# Fitting a minibinder to nucleoside 2-deoxyribosyltransferase

A tryptophan stands out among the greasy side chains and arginines of a helix near the end of the target, a bacterial nucleoside 2-deoxyribosyltransferase. A 75-residue, three-helix minibinder is modelled against this stretch. Every structure and outcome here is computed, with nothing measured.

Target: MRPRKQMRAYVGCSLTQAPKVFKANVEAFKADLRKNGYEVLDFVGLEAGTALDVYRWDLEHCVGSCDVFIGICDLPSLGLGFEINQAIHLGKPTLLVAHEDAKVTRMVLGTAEAERYVSFERYSSLTDVLTLVQRLRPRGQLLHRIMTWFRRARSFMSKVRSW

Starting binder: GMTDEEFMDYMGDFFNELDKKHGGDDDIVVIELKKFAKKLKKLAKTPIQKAVVADFEKAVQKMEANHLFWKAALQ

Backbone model:
């Protein structure tokens, strides 16, 4: 008999060039998620990896296997942009947050307005974000997968008819 | 009968409406997709329409099997 599946969360944010205080707050947030029953996916053992290894691990393992994606959008990051787009493509429930004082790119705000599985919220403390994450439910992905199949089928039919 | 373009529009409209009403509920989605596949099989006239429906039926069957496996694994 398998044990009950633990919810997998992946937290995307700018890390490489982020201030130490921000990094510490993000790590405390991840620890809070773990204390509240989440498996938090992370980059482990990639020091010797190629650029392709890092790219695939991030998008296939971290984003690809998570049940919920959390994007902390306080600081600009190309990597975060890739992660958000992948989460949308896969139909993952996605919570995008930014500190109430942070200047957030219109691309993030527009994404939350346009995409059905994406919400955007402001926070004063990352402690408050945990409550928002706990409201996320794993979403069924069947219809998203069928709609992806349908777009491919429609594209093929359009090419055949125009030829 | 519908043109191939009208047939694909009909399918797209159904998927969009199903998503609005029940998009995150795979139990309901499976039921509705199976019903829709039966309806499409009756409506399809052209070879392209019939091929699309056949492929859709296979996609739904695969996704139903995955859904049942996942549902059992979470119990």
């Amino acid at each position: 008999m398998r044990p009950r599946k633990q919810m997998r969360a992946y937290v995307g944010c700018s890390l490489t060039q982020a201030p130490k205080v921000f990094k510490a707050n993000v790590e405390a947030f991840k620890a809070d998620l773990r204390k509240n029953g989440y498996e938090v996916l992370d980059f482990v053992g990639l020091e010797a990896g190629t650029a392709l290894d890092v790219y695939r691990w991030d998008l296939e393992h971290c984003v690809g296997s998570c049940d919920v994606f959390i994007g902390i959008c306080d600081l600009p990051s190309l990597g975060l942009g890739f992660e958000i787009n992948q989460a949308i493509h896969l139909g993952k429930p996605t919570l995008l947050v930014a500190h109430e004082d942070a200047k957030v790119t219109r691309m993030v705000l527009g994404t939350a307005e346009a995409e059905r599985y994406v919400s955007f919220e402001r926070y004063s403390s990352l402690t408050d974000v945990l409550t928002l994450v706990q409201r996320l439910r794993p979403r069924g992905q069947l219809l998203h997968r069928i709609m992806t199949w349908f777009r491919r089928a429609r594209s093929f039919m359009s090419k055949v008819r125009s030829w | 009968g519908m043109t191939d373009e009208e047939f694909m529009d009909y399918m797209g409209d159904f998927f969009n409406e199903l998503d609005k009403k029940h998009g995150g509920d795979d139990d309901i989605v499976v039921i509705e997709l199976k019903k829709f596949a039966k309806k499409l099989k009756k409506l399809a006239k052209t070879p392209i329409q019939k091929a699309v429906v056949a492929d859709f039926e296979k996609a739904v069957q695969k996704m139903e099997a995955n859904h049942l496996f996942w549902k059992a694994a979470l119990q």

Each round mutates the working design, the best binder so far, and is compared with it.

## 1. Positions 20 and 63

What does K20→Q + M63→L do? Predicted binding is weaker. In binder helix 1, K20 only grazes target R116, and glutamine finds no lasting partner. In helix 3, leucine keeps methionine's contacts with target L142, R145 and I146. Binder G24 loses its backbone hydrogen bond to target G140, which may contribute.

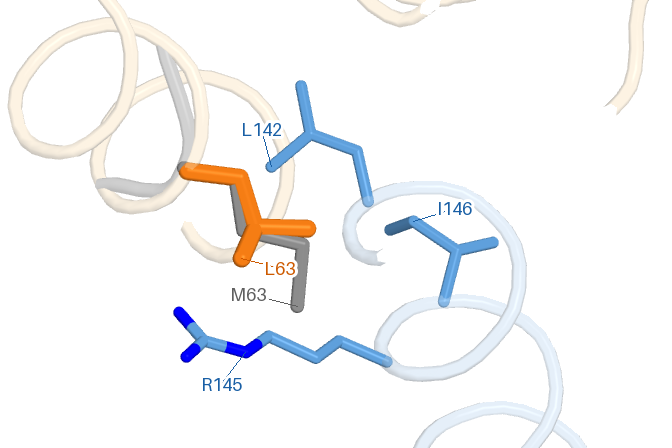
M63→L beside target L142, R145 and I146, with the old side chain gray, the new one orange and target residues blue. Each close-up shows one of several predicted models, with close polar atoms joined by dashes; the text follows the consensus of the predictions, so the two can differ.

## 2. Positions 33 and 63

How does L33→F + M63→L fare? It is predicted to bind more weakly, and its placement is uncertain. L33, in binder helix 2, rests against target I146, which M63 also touches. A rigid ring may crowd this spot, though either mutation could be responsible.

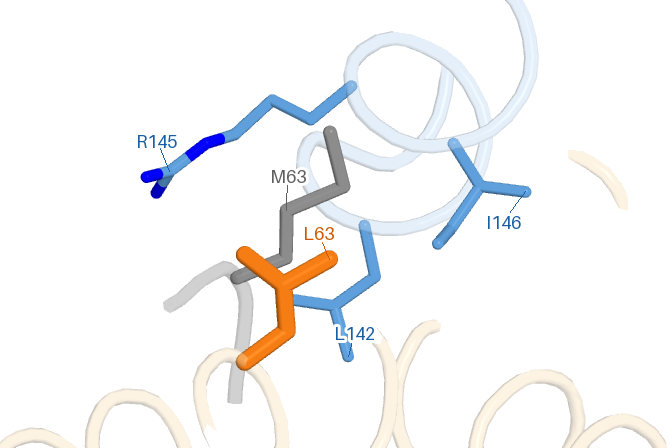
M63→L with target L142, R145 and I146.

## 3. Positions 15 and 20

What follows from F15→I + K20→S? The pair is predicted to be harmful, leaving no reliable pose. F15, in binder helix 1, lies across target I146, M147 and F150, whereas K20 is peripheral. The smaller, branched isoleucine probably covers that hydrophobic patch less well.

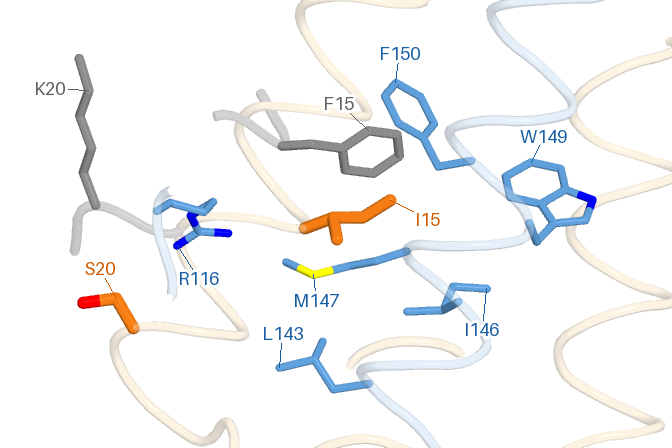
F15→I + K20→S near target R116, I146, M147 and F150.

## 4. Positions 11, 24 and 63

What about M11→R + G24→Y + M63→V? Predicted binding is much weaker, and the new contacts cannot be trusted. Arginine puts a charge where M11, in binder helix 1, meets target W149 and F150. Tyrosine may restrict the loop where G24 bonds to target G140, and valine shortens the reach toward target L142. Any of these could matter.

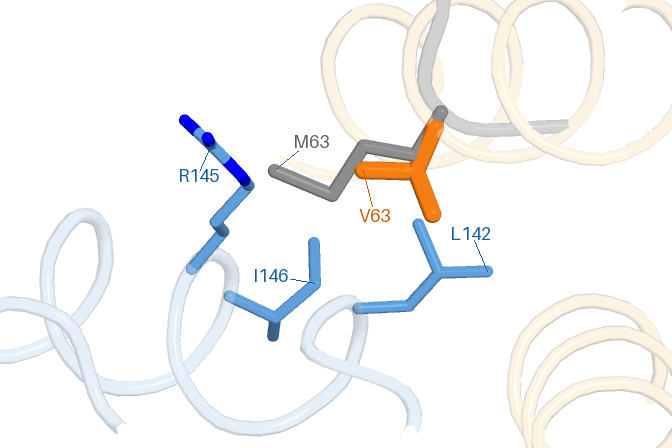
M63→V, overlaid on the earlier pose, with target L142, R145 and I146.

## 5. Positions 15 and 16

How does F15→L + N16→D compare? The variant is predicted to bind more weakly and has no dependable placement. Leucine stays hydrophobic but gives up the flat ring against target I146, M147 and F150, a plausible cost. Aspartate also adds a charge where the binder's N16 only brushes target R116 and M147.

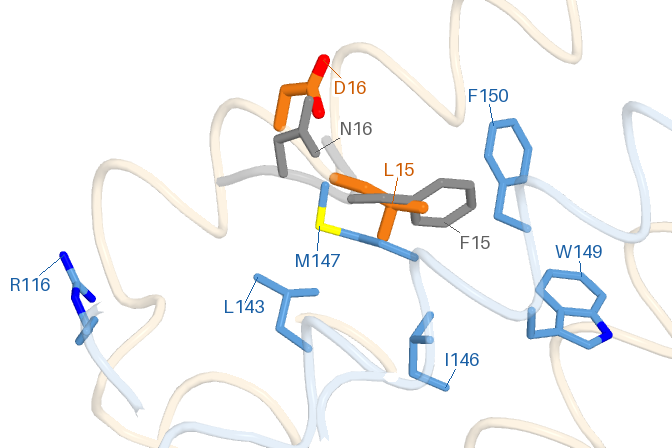
F15→L + N16→D near target R116, I146, M147 and F150.

## 6. Positions 26, 56 and 59

What comes of D26→A + F56→R + A59→F? The combination is predicted to be very harmful, with no settled pose. D26, in binder helix 2, accepts hydrogen bonds from the backbone of target Q141 and L142, which alanine's side chain cannot do. In helix 3, arginine replaces a ring lying against target I146 and W149, while F59 adds bulk near the same isoleucine. The effects cannot be separated.

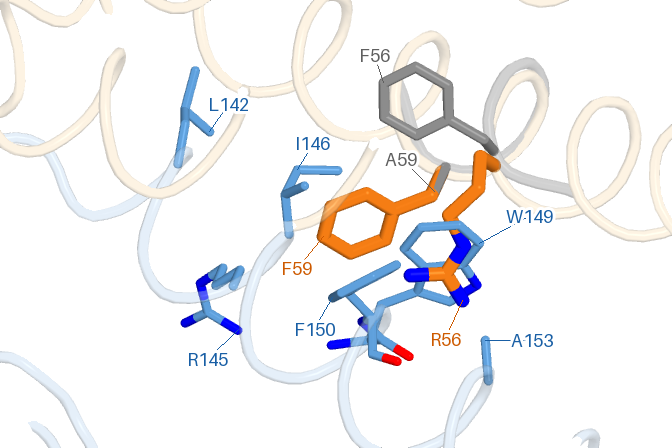
F56→R + A59→F, overlaid on the earlier pose, near target I146 and W149.

## 7. Positions 18 and 48

What effect does L18→V + I48→M have? Predicted binding is weaker. Position 18, in binder helix 1, still touches target L143, and position 48, in helix 3, still touches target M157. The backbone of target G140 swaps its hydrogen bond from binder G24 to D26. These similar contacts do not explain the decline.

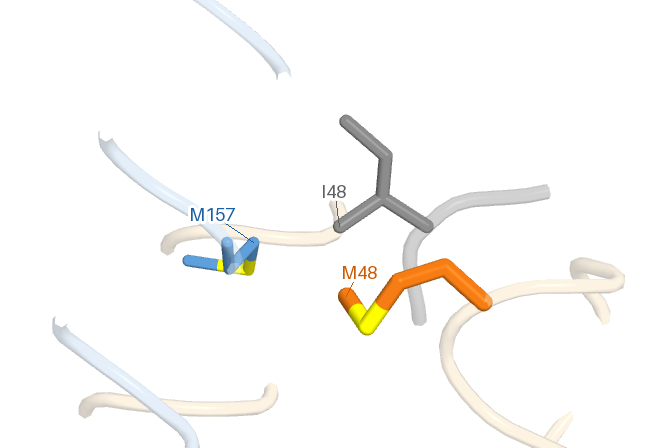
I48→M beside target M157.

## 8. Positions 20 and 33

Where does K20→Y + L33→F lead? It is predicted to be harmful, and the pose is unresolved. Tyrosine replaces the binder's marginal lysine near target R116. As in round 2, phenylalanine may be too bulky beside target I146, but again it has a companion mutation.

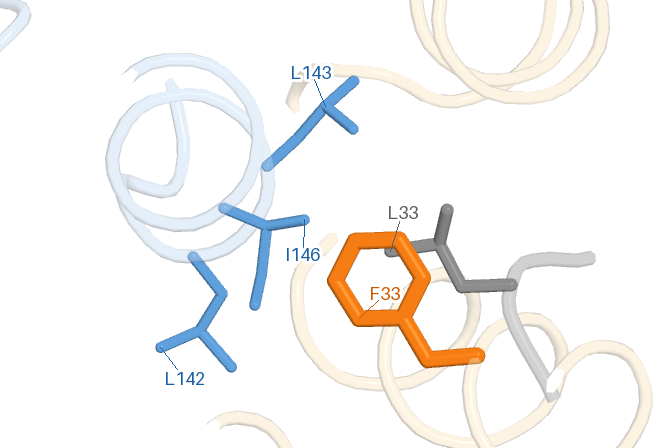
L33→F with target L142, L143 and I146.

## 9. Positions 23, 26 and 56

How does G23→N + D26→Y + F56→R perform? This binder is predicted to bind far more weakly, without a credible pose. Asparagine adds a side chain to the binder loop skimming target R139 and G140. Tyrosine seems too large for aspartate's backbone-bonding role, and arginine again puts charge beside target I146 and W149. Each is a possible cause.

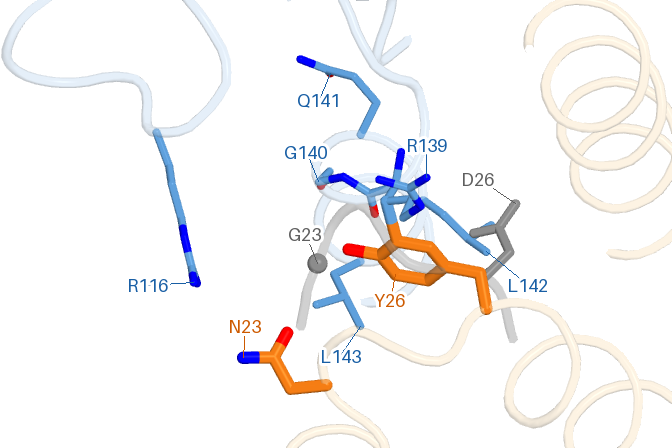
G23→N + D26→Y near target R139, G140, Q141 and L142.

## 10. Positions 24 and 26

What happens with G24→Y + D26→M? Predicted binding is much weaker, and the placement is doubtful. Both original binder residues hydrogen-bond to the target backbone between G140 and L142. Large, mostly nonpolar replacements probably suit this exposed backbone poorly.

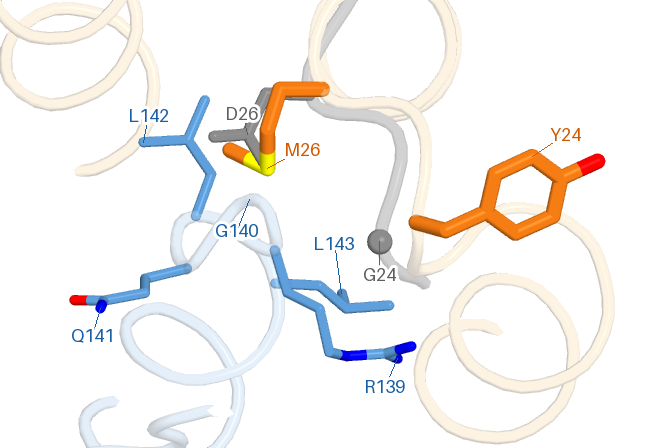
G24→Y + D26→M, overlaid on the earlier pose, near target G140, Q141 and L142.

## 11. Positions 63 and 74

What does M63→E + L74→Q bring? Predicted binding is stronger, and this becomes the working design. Glutamate keeps methionine's contacts with target L142, R145 and I146 and adds a salt bridge to that arginine, an option leucine and valine lack. At the end of binder helix 3, position 74 shifts from target K5 to R137.

Binder F69 also gains contacts with target K5, M7 and D67, while binder G24 and D26 lose their hydrogen bonds to target G140 and Q141. The salt bridge is an appealing explanation, but it is only part of this rearrangement.

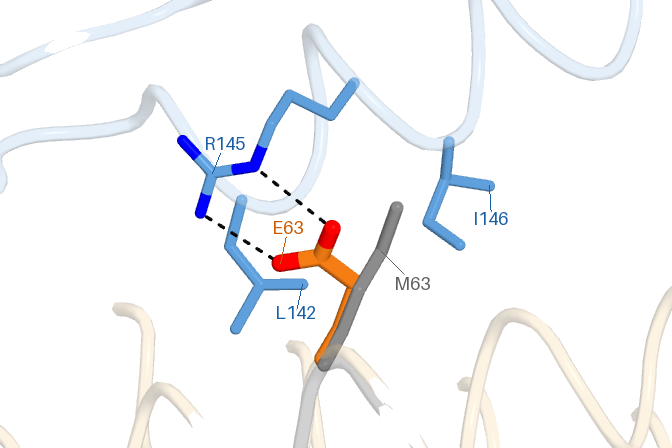
M63→E with target L142, R145 and I146.

## 12. Positions 4, 55 and 74

How does D4→E + D55→Y + Q74→A turn out? It is predicted to be harmless, with no real gain, and is not kept. The longer E4, in binder helix 1, reaches target M157 and R161. In helix 3, Y55 touches target W149 without aspartate's hydrogen bond, and A74 nearly loses target R137, which binder W70 picks up. Gains and losses may cancel.

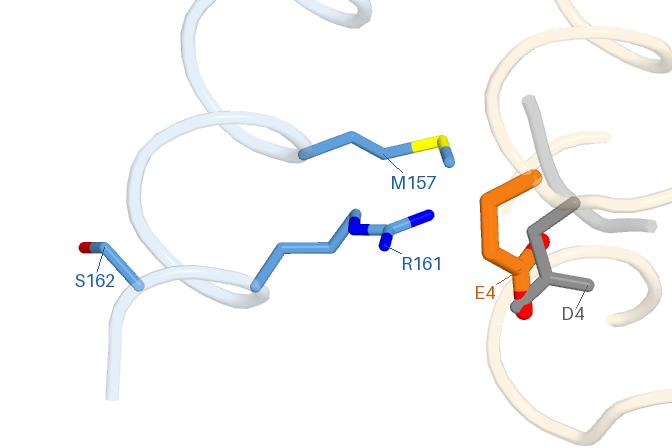
D4→E with target M157, R161 and S162.

## 13. Positions 26, 69 and 73

What results from D26→R + F69→I + A73→G? The set is predicted to be very harmful. Binder position 26 moves from target L142 to G140. I69 loses phenylalanine's contacts with target R4 through M7 and D67, and G73 loses alanine's light touch on target M7. Binder W70 also leaves target M7, D67 and V68. The end of helix 3 seems to disengage, a loss that new bonds from binder D19 to target Y117 and R139 apparently cannot offset.

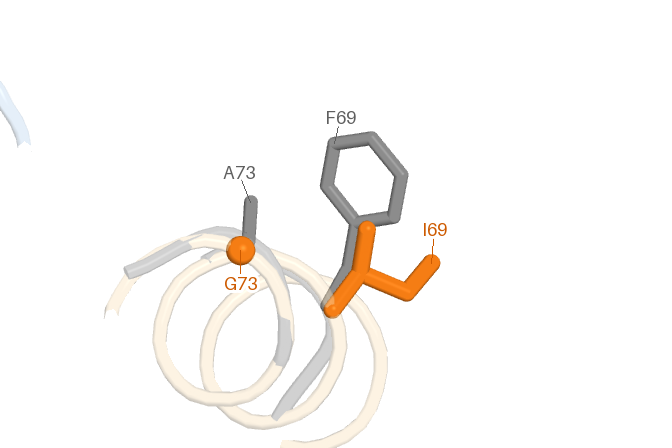
F69→I + A73→G, with no target residue near enough to draw.

## 14. Positions 15 and 56

What is the effect of F15→Y + F56→V? Predicted binding is far weaker, with no trustworthy pose. Both binder rings touch target W149 in the working design, and F15 also meets target I146 and F150. Tyrosine may bury a hydroxyl without a partner, while valine removes much of the surface facing the tryptophan.

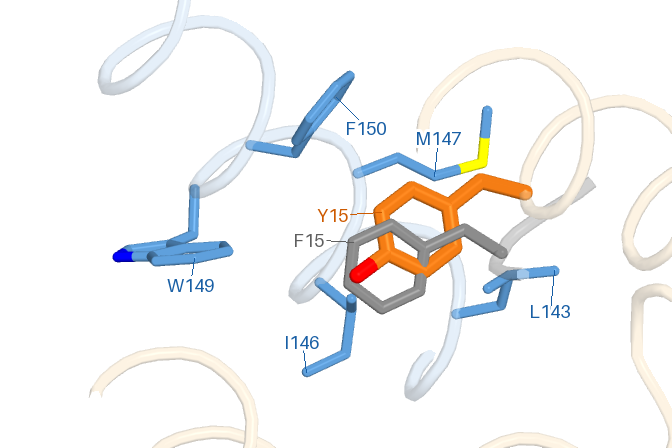
F15→Y near target I146, W149 and F150.

## 15. Positions 55, 63 and 69

How does the binder respond to D55→N + E63→K + F69→Y? It is predicted to bind more weakly. N55 loses the hydrogen bond to target W149 and hardly reaches it. K63 keeps glutamate's neighbours but trades the salt bridge for a positive charge beside target R145. Y69 holds none of phenylalanine's contacts steadily. The charge reversal fits a preference for acid here, though all three may contribute.

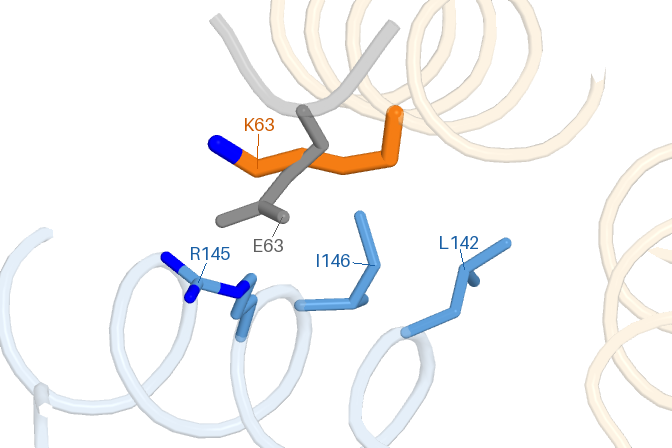
E63→K with target L142, R145 and I146.

## 16. Positions 26 and 73

What does D26→N + A73→M change? The pair is predicted to be helpful and is carried forward. Asparagine keeps aspartate's contact with target L142 and, unlike the other replacements tried, remains both small and polar. In binder helix 3, methionine reaches target K5 and M7, where alanine only brushed M7, although binder F69 loses target K5. The added reach may help, but neither mutation is tested alone.

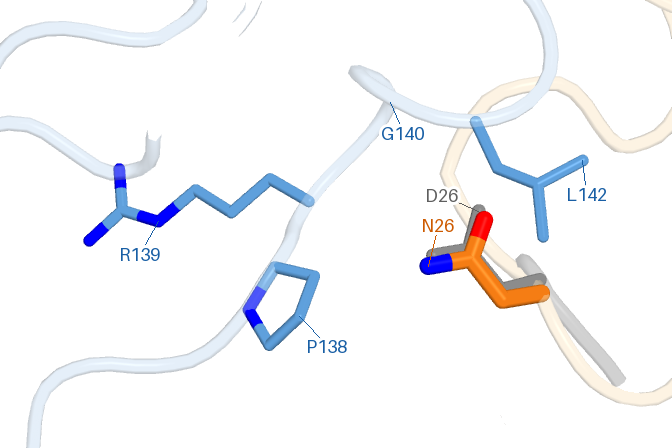
D26→N with target P138, R139, G140 and L142.

## 17. Positions 55, 56 and 66

What do D55→E + F56→Y + N66→D do together? The variant is predicted to bind much more tightly and becomes the working design. In binder helix 3, E55 stays against target W149 without the hydrogen bond, and Y56 keeps an aromatic ring there, unlike arginine or valine. D66 turns a glancing contact with target R145 into a salt bridge, despite lying near the like-charged target D67.

Binder F15 shifts from target W149 to M147, and binder D19 and N26 gain hydrogen bonds involving target R116 and G140. A second acid at the arginine plausibly helps, but the credit belongs to the set.

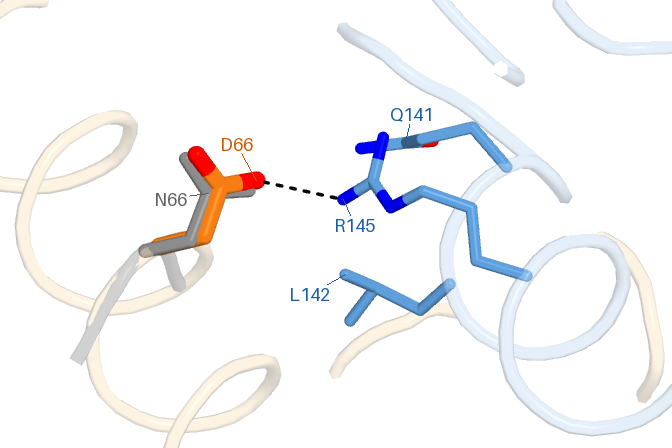
N66→D with target Q141, L142 and R145.

## What the target favors

The best design overall comes from round 17 and carries D26→N + D55→E + F56→Y + M63→E + N66→D + A73→M + L74→Q. Its modelled interface is confident, and its predicted binding is much stronger than the start's.

Final binder: GMTDEEFMDYMGDFFNELDKKHGGDNDIVVIELKKFAKKLKKLAKTPIQKAVVAEYEKAVQKEEADHLFWKAMQQ

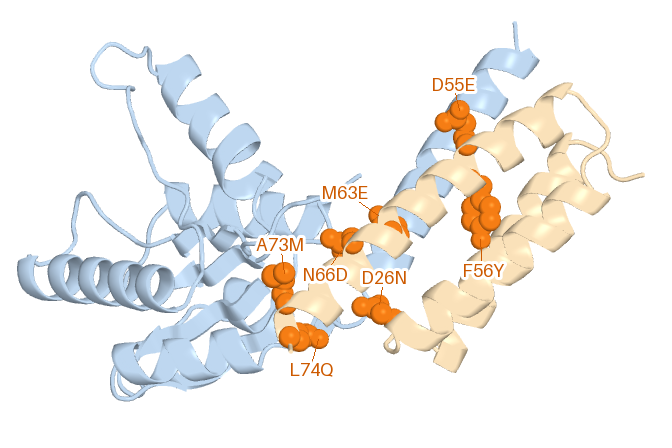
The final complex, with the target pale blue, the binder pale orange and the mutated side chains as orange spheres.

The predictions favor hydrophobic cover for the target helix from L142 to M157, supplied by binder M8, M11, F15, L18, V29, L33 and I48, with an aromatic ring at 56 against target W149. They favor acids at binder 63 and 66 around target R145, while binder D9 and D19 pair with target R154 and R116. Binder 26 appears to need a small polar side chain for the target backbone near G140. Binder F69, W70 and M73 gather around target M7, extending the interface.

The predictions argue against replacing binder F15 or F69, even with tyrosine, and against phenylalanine at 33, tyrosine at 24, bulky residues at 26, arginine or valine at 56, and lysine at 63. Since every round combines mutations, these preferences remain inferences.